Target, ribosomal silencing factor RsfS: MQNEELVQLAVAALEDMKAKDITVIDVRGKTSVTDFMVIASGTSSRHVKSLADNVLEKVKEQGVRPIGSEGLDSGEWALLDLGDVVVHAMQVATRQFYDLERLWQGAEQSRAQHGGTQGYEPPDFDKE
Starting binder, a nanobody: QVQLVESGGGLVQPGGSLRLSCAASGSDFLSYIMGWYRQAPGKQRELVAHINTNGSTEYADSVKGRFTISRDNAKNTVYLQMNSLKPEDTAVYYCNEDGRSALVRSIMGLGTSSSWGQGTQVTVSS

Structure prediction before any mutation:
Amino acid sequence: MQNEELVQLAVAALEDMKAKDITVIDVRGKTSVTDFMVIASGTSSRHVKSLADNVLEKVKEQGVRPIGSEGLDSGEWALLDLGDVVVHAMQVATRQFYDLERLWQGAEQSRAQHGGTQGYEPPDFDKE
Amino acid sequence: QVQLVESGGGLVQPGGSLRLSCAASGSDFLSYIMGWYRQAPGKQRELVAHINTNGSTEYADSVKGRFTISRDNAKNTVYLQMNSLKPEDTAVYYCNEDGRSALVRSIMGLGTSSSWGQGTQVTVSS
């Protein structure tokens, strides 16, 4: 599966379970380990668990084997390593504390020109 | 690589106070979310407190209101002020980068500092 299709599949699975504030961060060019980070908020530990479980279910239906997962049992921050895509389903307060979006977007803007992405915005798959 | 050295532990009576220090060597300390952890004999290591690069903090419920984490970025040092100490606070205390932040950095290929120091023993006993 192409990495853009995997991103869209993860986003759709998150939307299906009513995730809040879905953000996709393109990390190609920053690392060779993964291509995209997908970050979404849940309103409770149960909501976060359902977001993560649905992503896992949908990617498995398409033949994607997750490399690993963390935090499913607590539901504070579920991390799903899908290889080319890493999914973060987080409770709102945990997401604000870790500020993962600032880490990627700030580093990208420091090293690249000012045209970087800010806030919630889907990746631009036409820029290669 | 980042090396971390904990200090400031000791023997103290219940209700007493201690201030732990974590000195970091190496680059990029300012970019790291740092945490204090503790491990009592026969128990798993647990997070006590962590502090983000912008100074935001979170605490384990068992220490809220009694412990304060802080950082001095000019000295590459993280502190844990421990007040109103209880016997159940007895443990070896360690500092390290927050494990979830380290995992994300590892997945991104940005490098990690996952080595634990020797820790500093805190004993609260009457």

RsfS is a bacterial protein that binds the large ribosomal subunit and keeps it from joining the small one. The sequence above may be only one domain of it. Residues are numbered sequentially along each chain. Every structure and every effect described here is computed by a prediction model; none has been confirmed by experiment.

The nanobody's first two loops gather around the target's Phe97. Ile33 in CDR1 and His50 in CDR2 pack against Phe97 and its neighbour Tyr98, while Asn52 packs on Phe97 and hydrogen-bonds to its backbone. Nearby, Ser56 and Glu58 also lean on Phe97, and Thr53 hydrogen-bonds to the target's Arg102. The long CDR3 covers the rest. Its Asp98 hydrogen-bonds to the target's Tyr98, and its Arg100 reaches the target's Trp77. Its Val104, Ile107, Met108 and Leu110 cover a largely greasy surface that includes the target's Leu79, Val86 and Trp104. This starting design is the first current lead.

Q: I would like to ask, if you don't mind, whether N52R + S56T is bad news for the binding of the binder. Both positions are in CDR2. Asn52 packs on the target's Phe97 and hydrogen-bonds to its backbone; Ser56 packs on the same ring.

A: Yes, it's predicted to be very bad news, and the current lead stays. The model finds no reliable placement for either new side chain. Arginine is much bulkier than asparagine and may not fit so close to Phe97, but the pair cannot be separated here.

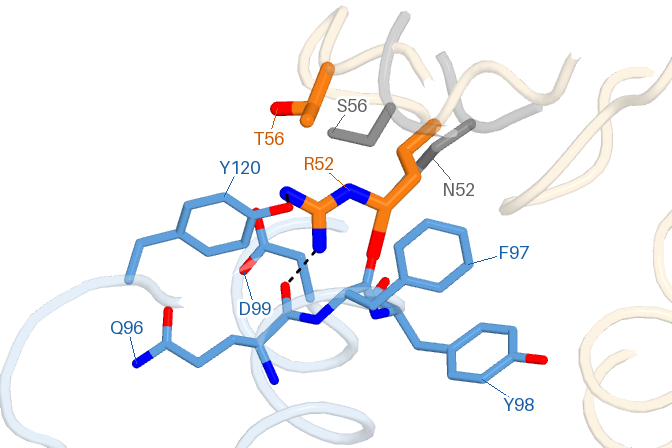
Close-up of N52R + S56T near the target's Phe97 and Tyr98, with the old side chains in gray, the new ones in orange and the target's residues in blue. Here and below, any dashes link polar atoms that lie close in one sampled model; only those that persist from model to model count as bonds in the text.

Q: What's D98A likely to do to binding? Asp98, early in CDR3, packs on the target's Tyr98 and hydrogen-bonds to it.

A: Likely diminish it, by prediction, so the current lead is unchanged. Alanine's position is modelled without confidence. Its short, nonpolar side chain cannot make the hydrogen bond that aspartate offers Tyr98, which probably accounts for the loss.

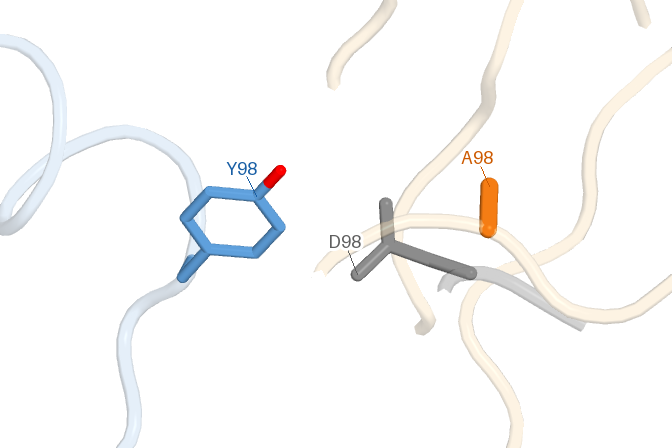
Close-up of D98A beside the target's Tyr98.

Q: Is the D98Q variant a poorer binder of the target than the current lead? The residue replaced is again Asp98, with its packing and hydrogen bond to the target's Tyr98.

A: Yes, a much poorer binder, according to the prediction, and the current lead remains. Gln98 has no dependable modelled position. Glutamine can still hydrogen-bond, but it is longer and uncharged, so aspartate's compact negative charge may be what suits this spot.

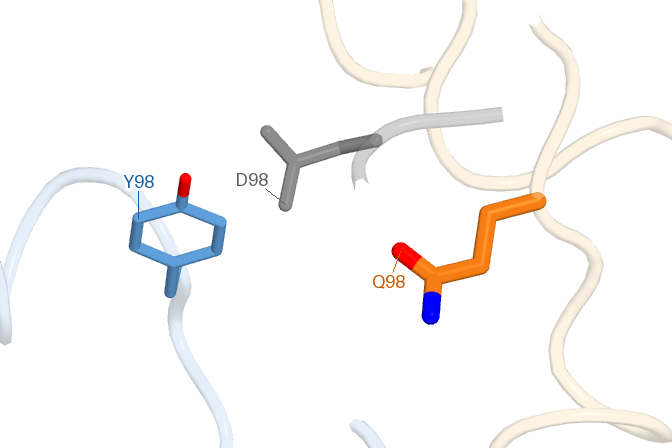
Close-up of D98Q beside the target's Tyr98, with the variant laid onto the earlier design's pose.

Q: Say what D98R does to the interaction with the target. Asp98 still holds the target's Tyr98 by packing and a hydrogen bond.

A: It is predicted to loosen the interaction severely, and the current lead stays in place. The model cannot settle where Arg98 goes. The substitution swaps a short negative side chain for a long positive one, and either change could upset the contact with Tyr98.

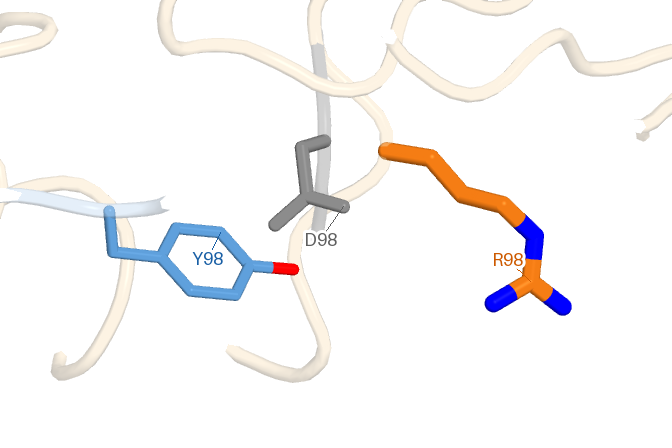
Close-up of D98R beside the target's Tyr98.

Q: Assess whether S114D damages binding to the target. Ser114 lies near the end of CDR3 and has no steady contact with the target.

A: It doesn't; predicted binding improves, and the S114D design becomes the current lead. Asp114 makes no steady contact with the target either, so the contacts do not explain the gain.

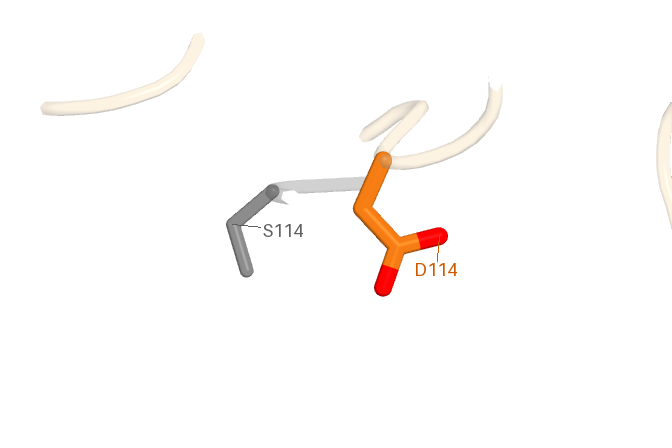
Close-up of S114D, where no target residue is close enough to be drawn.

Q: I would like to ask, if you don't mind, whether R100K is bad news for the binding of the binder. Arg100, in CDR3, packs on the target's Trp77 and Tyr98 and hydrogen-bonds to the backbone of Trp77.

A: No, it's neither good nor bad in the prediction, and the current lead is kept. Lys100 still packs on Trp77 and Tyr98, though the hydrogen bond is gone and the binder shifts a little. Lysine is also long and positively charged, which may be why so little changes.

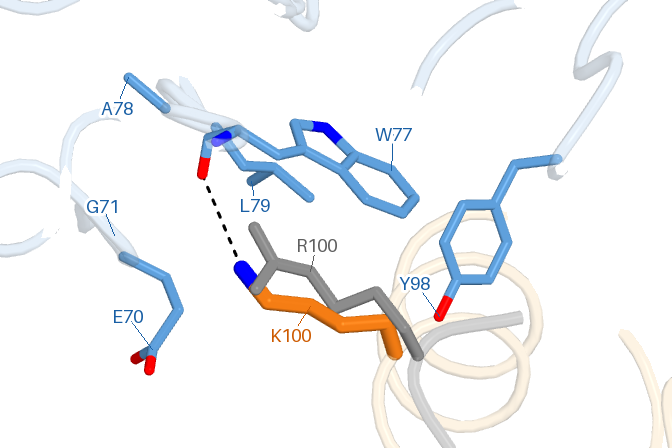
Close-up of R100K near the target's Trp77, Leu79 and Tyr98.

Q: What's S101M likely to do to binding? Ser101, next along CDR3, only grazes the target's Tyr98 and Leu103.

A: Likely enhance it, by prediction, and the S101M design is the new current lead. Met101 packs firmly on the target's Tyr98, Leu100 and Leu103, while the neighbouring Arg100 gives up its packing on Tyr98. A larger, greasy side chain probably suits this mostly nonpolar patch better than a small polar one.

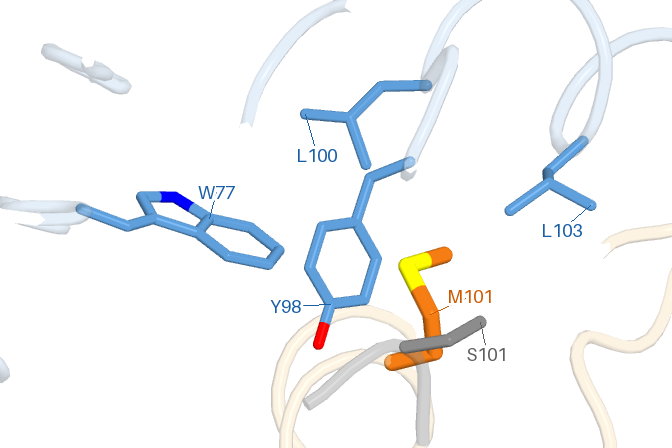
Close-up of S101M near the target's Tyr98, Leu100 and Leu103.

Q: Is the S56R + R100K variant a poorer binder of the target than the current lead? Ser56 packs on the target's Phe97; Arg100 packs on Trp77 and hydrogen-bonds to its backbone.

A: No, it is predicted to be a better binder, and it takes over as the current lead. Arg56 still packs on Phe97, and Lys100 keeps both the packing and the hydrogen bond at Trp77, while the pose moves somewhat. The listed contacts are essentially the same, so they do not explain the gain or show which substitution brings it.

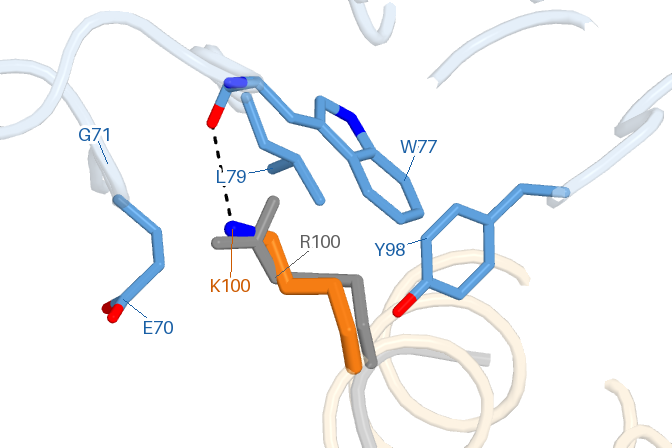
Close-up of R100K near the target's Trp77, Leu79 and Tyr98.

Q: Say what H50F + N52G does to the interaction with the target. In CDR2, His50 packs on the target's Phe97, and Asn52 packs there too while hydrogen-bonding to the Phe97 backbone.

A: It is expected to loosen the interaction greatly, so the current lead stands. Phe50 still packs on Phe97, but Gly52 only skims it, and the binder shifts. Glycine has no side chain with which to replace asparagine's hydrogen bond, a likely part of the loss, though the two substitutions were not tested apart.

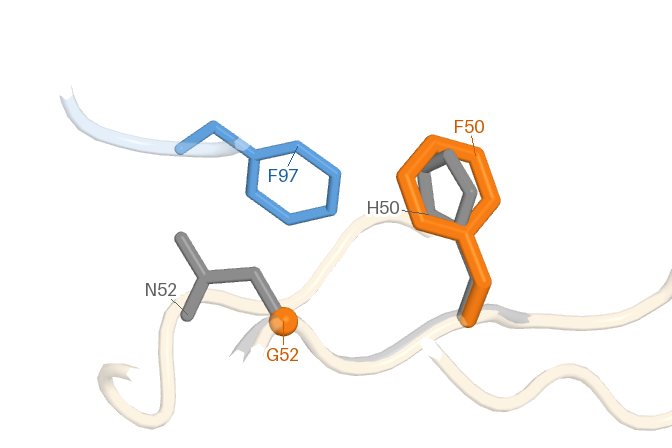
Close-up of H50F + N52G at the target's Phe97, with the old binder laid onto the new pose.

Q: Assess whether G99I + L103H damages binding to the target. Both are in CDR3. Gly99 has no steady contact with the target, and Leu103 packs on the target's Glu70.

A: It doesn't; modelled binding improves, and this design becomes the current lead. Ile99 now packs on the target's Pro123. His103 hydrogen-bonds to Glu70 and Tyr120, and packs on both as well as on Pro123 and Phe125. The pose shifts, and Lys100 loses its hydrogen bond to the Trp77 backbone. Histidine is both polar and aromatic, which plausibly suits this mixed surface, but the gain belongs to the pair.

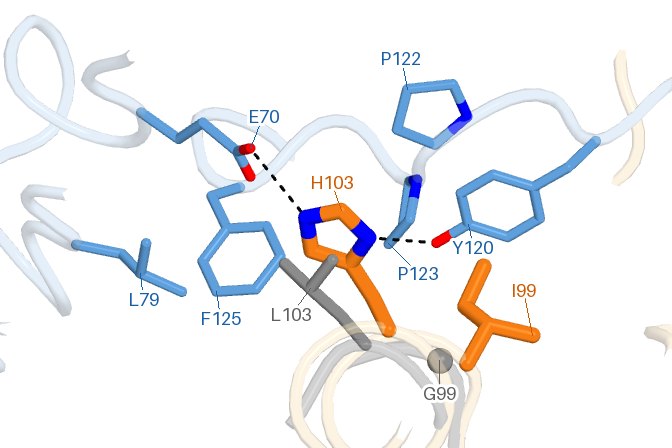
Close-up of G99I + L103H near the target's Glu70, Tyr120, Pro123 and Phe125, with the old binder laid onto the new pose.

Q: I would like to ask, if you don't mind, whether K100G is bad news for the binding of the binder. In the current lead, Lys100 packs on the target's Trp77, Tyr98, Pro123 and Phe125, and hydrogen-bonds to the backbone of the target's Lys127.

A: Yes, it's very bad news by prediction, and the current lead holds its place. Gly100 merely brushes Trp77, and the pose shifts. With no side chain, glycine cannot replace lysine's packing or its hydrogen bond, the probable cause of the loss.

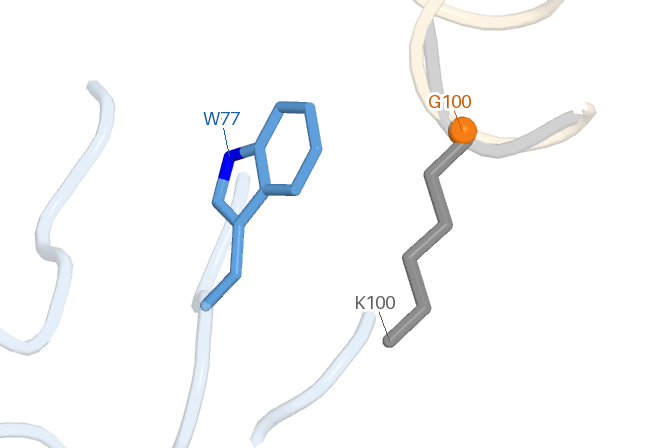
Close-up of K100G at the target's Trp77, with the old binder laid onto the new pose.

Q: What's D98S likely to do to binding? Asp98 is still packed on the target's Tyr98 and hydrogen-bonded to it.

A: Likely diminish it, and by a wide margin in the prediction; the current lead stays. Ser98 just touches Tyr98, and the binder is modelled in a different pose. Serine is small and polar but carries no charge, so aspartate's negative charge may matter here.

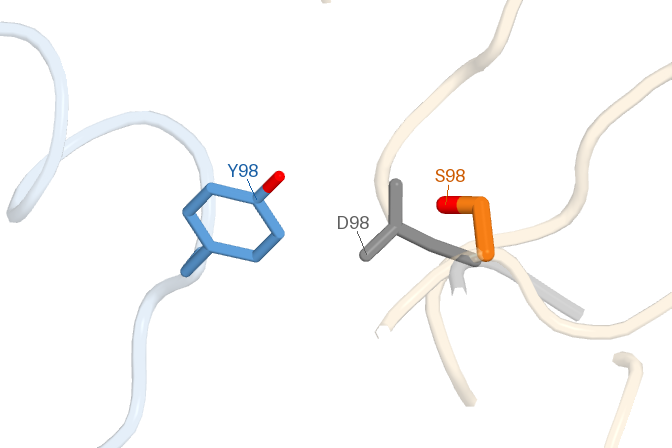
Close-up of D98S beside the target's Tyr98.

Q: Is the Y32M + K100G variant a poorer binder of the target than the current lead? Tyr32, in CDR1, has no steady contact with the target, while Lys100 packs on Trp77, Tyr98, Pro123 and Phe125 and hydrogen-bonds to the Lys127 backbone.

A: Yes, a far poorer binder, as predicted, and the current lead is retained. Met32 makes no steady contact either, and Gly100 only grazes Trp77 and Tyr98. The loss of lysine's long side chain is the likelier reason, since K100G alone also does badly.

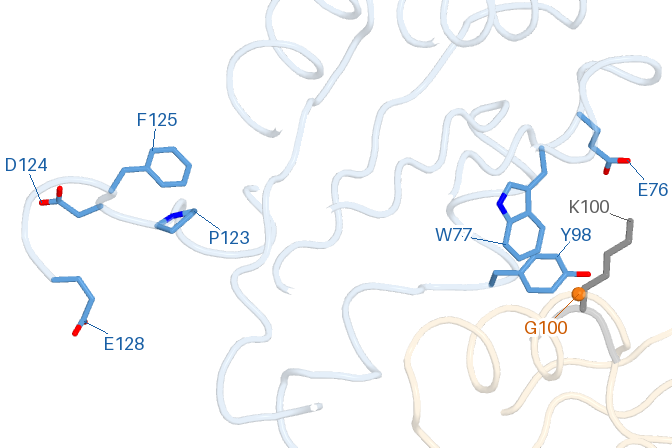
Close-up of K100G near the target's Trp77, Tyr98, Pro123 and Phe125.

Q: Say what G111D does to the interaction with the target. Gly111, late in CDR3, lightly touches the target's Gln113.

A: Nothing notable; the interaction is predicted to hold, and the current lead is unchanged. Asp111 comes only into light contact with the target's Ser110, Arg111 and Ala112. One set of weak contacts replaces another, which fits the flat result.

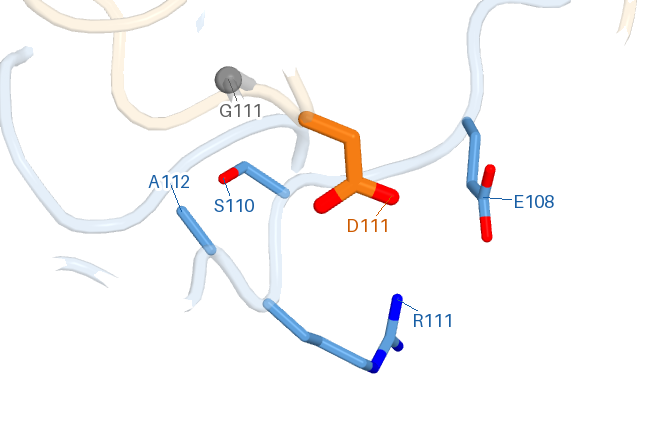
Close-up of G111D near the target's Ser110, Arg111 and Ala112.

Q: Assess whether M108S + G109A damages binding to the target. In CDR3, Met108 packs on the target's Thr34, Met37, Val86 and Trp104, and its backbone hydrogen-bonds to Thr31. Gly109 lightly touches Thr31 and Val33.

A: It does; predicted binding suffers badly, and the current lead remains. Ser108 keeps the backbone hydrogen bond and the packing on Trp104 but loses Thr34, Met37 and Val86. Ala109 gains packing on Val33, and the pose shifts. Serine is probably too small and polar to fill methionine's place, though the effect of G109A is not isolated.

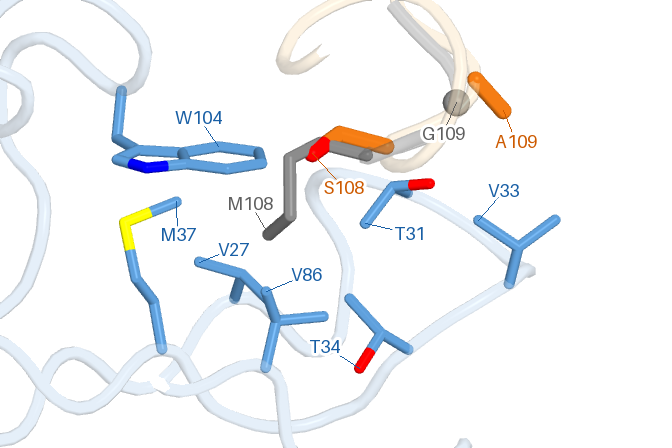
Close-up of M108S + G109A near the target's Thr31, Val33, Met37, Val86 and Trp104.

Q: I would like to ask, if you don't mind, whether K100Y + M101A is bad news for the binding of the binder. Lys100 has the target contacts already described, from Trp77 to the Lys127 backbone; Met101 packs on the target's Tyr98, Leu100 and Leu103.

A: Yes, it's predicted to be very bad news, and the current lead stays. Tyr100 keeps Trp77 and Tyr98 but loses Pro123, Phe125 and the hydrogen bond to Lys127. Ala101 keeps only Tyr98. The pose shifts too: the binder's His50 gains packing on Tyr98, while its Arg105 loses Leu103. Tyrosine lacks lysine's charge and alanine is much smaller than methionine, so either substitution could contribute.

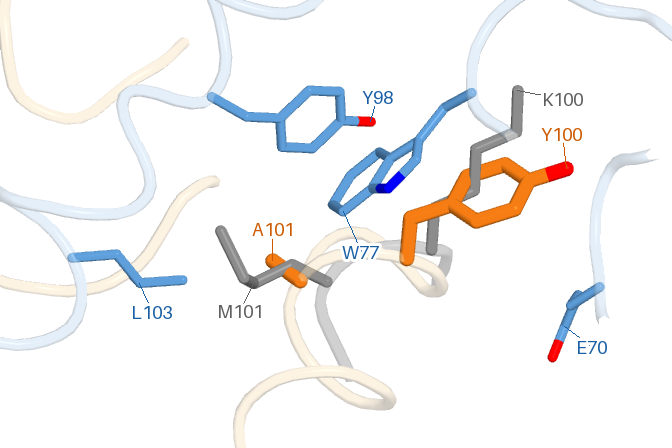
Close-up of K100Y + M101A near the target's Trp77, Tyr98 and Leu103, with the old binder laid onto the new pose.

The best design overall is therefore the one reached with G99I + L103H. It carries S56R, G99I, R100K, S101M, L103H and S114D, and is predicted to be far better than the start.

Final design: QVQLVESGGGLVQPGGSLRLSCAASGSDFLSYIMGWYRQAPGKQRELVAHINTNGRTEYADSVKGRFTISRDNAKNTVYLQMNSLKPEDTAVYYCNEDIKMAHVRSIMGLGTSDSWGQGTQVTVSS

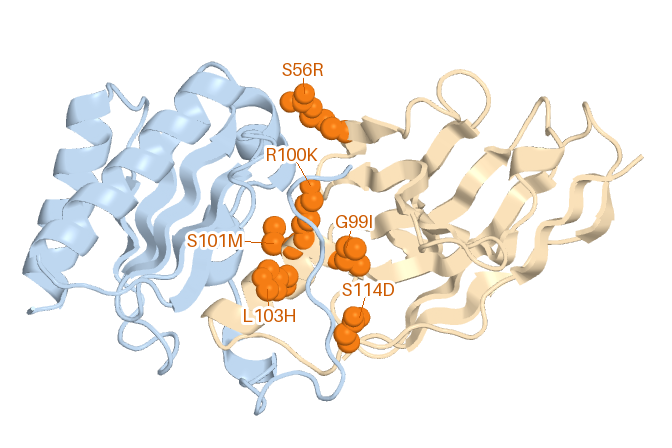
The whole final complex, with the target in pale blue, the binder in pale orange and the side chains that differ from the start as orange spheres.

Q: What does this target want from a binder?

A: The predictions favor a compact, negatively charged side chain at position 98, facing the target's Tyr98: alanine, serine, glutamine and arginine all fare worse than aspartate. At position 100 they favor a long, positively charged one. Arginine and lysine perform alike in the one direct comparison, glycine fails, and tyrosine does poorly alongside M101A.

Position 101 favors a large, greasy side chain such as methionine against the target's Tyr98, Leu100 and Leu103. Methionine also looks valuable at 108, over Met37, Val86 and Trp104, though its replacement was tried only together with G109A. Isoleucine at 99 and histidine at 103 are favored as a pair, near the target's Pro123, Glu70 and Tyr120.

Around the target's Phe97, keeping Asn52 seems wise, since both designs that replace it do much worse, but each also changes another residue. Arginine at 56 is acceptable in the best design, with no separate proof of benefit. Aspartate at 114 helps for reasons the contacts do not show.

What to avoid, on these predictions, is removing the charge at 98, trimming the side chain at 100, or putting small side chains where methionine covers the greasy surface.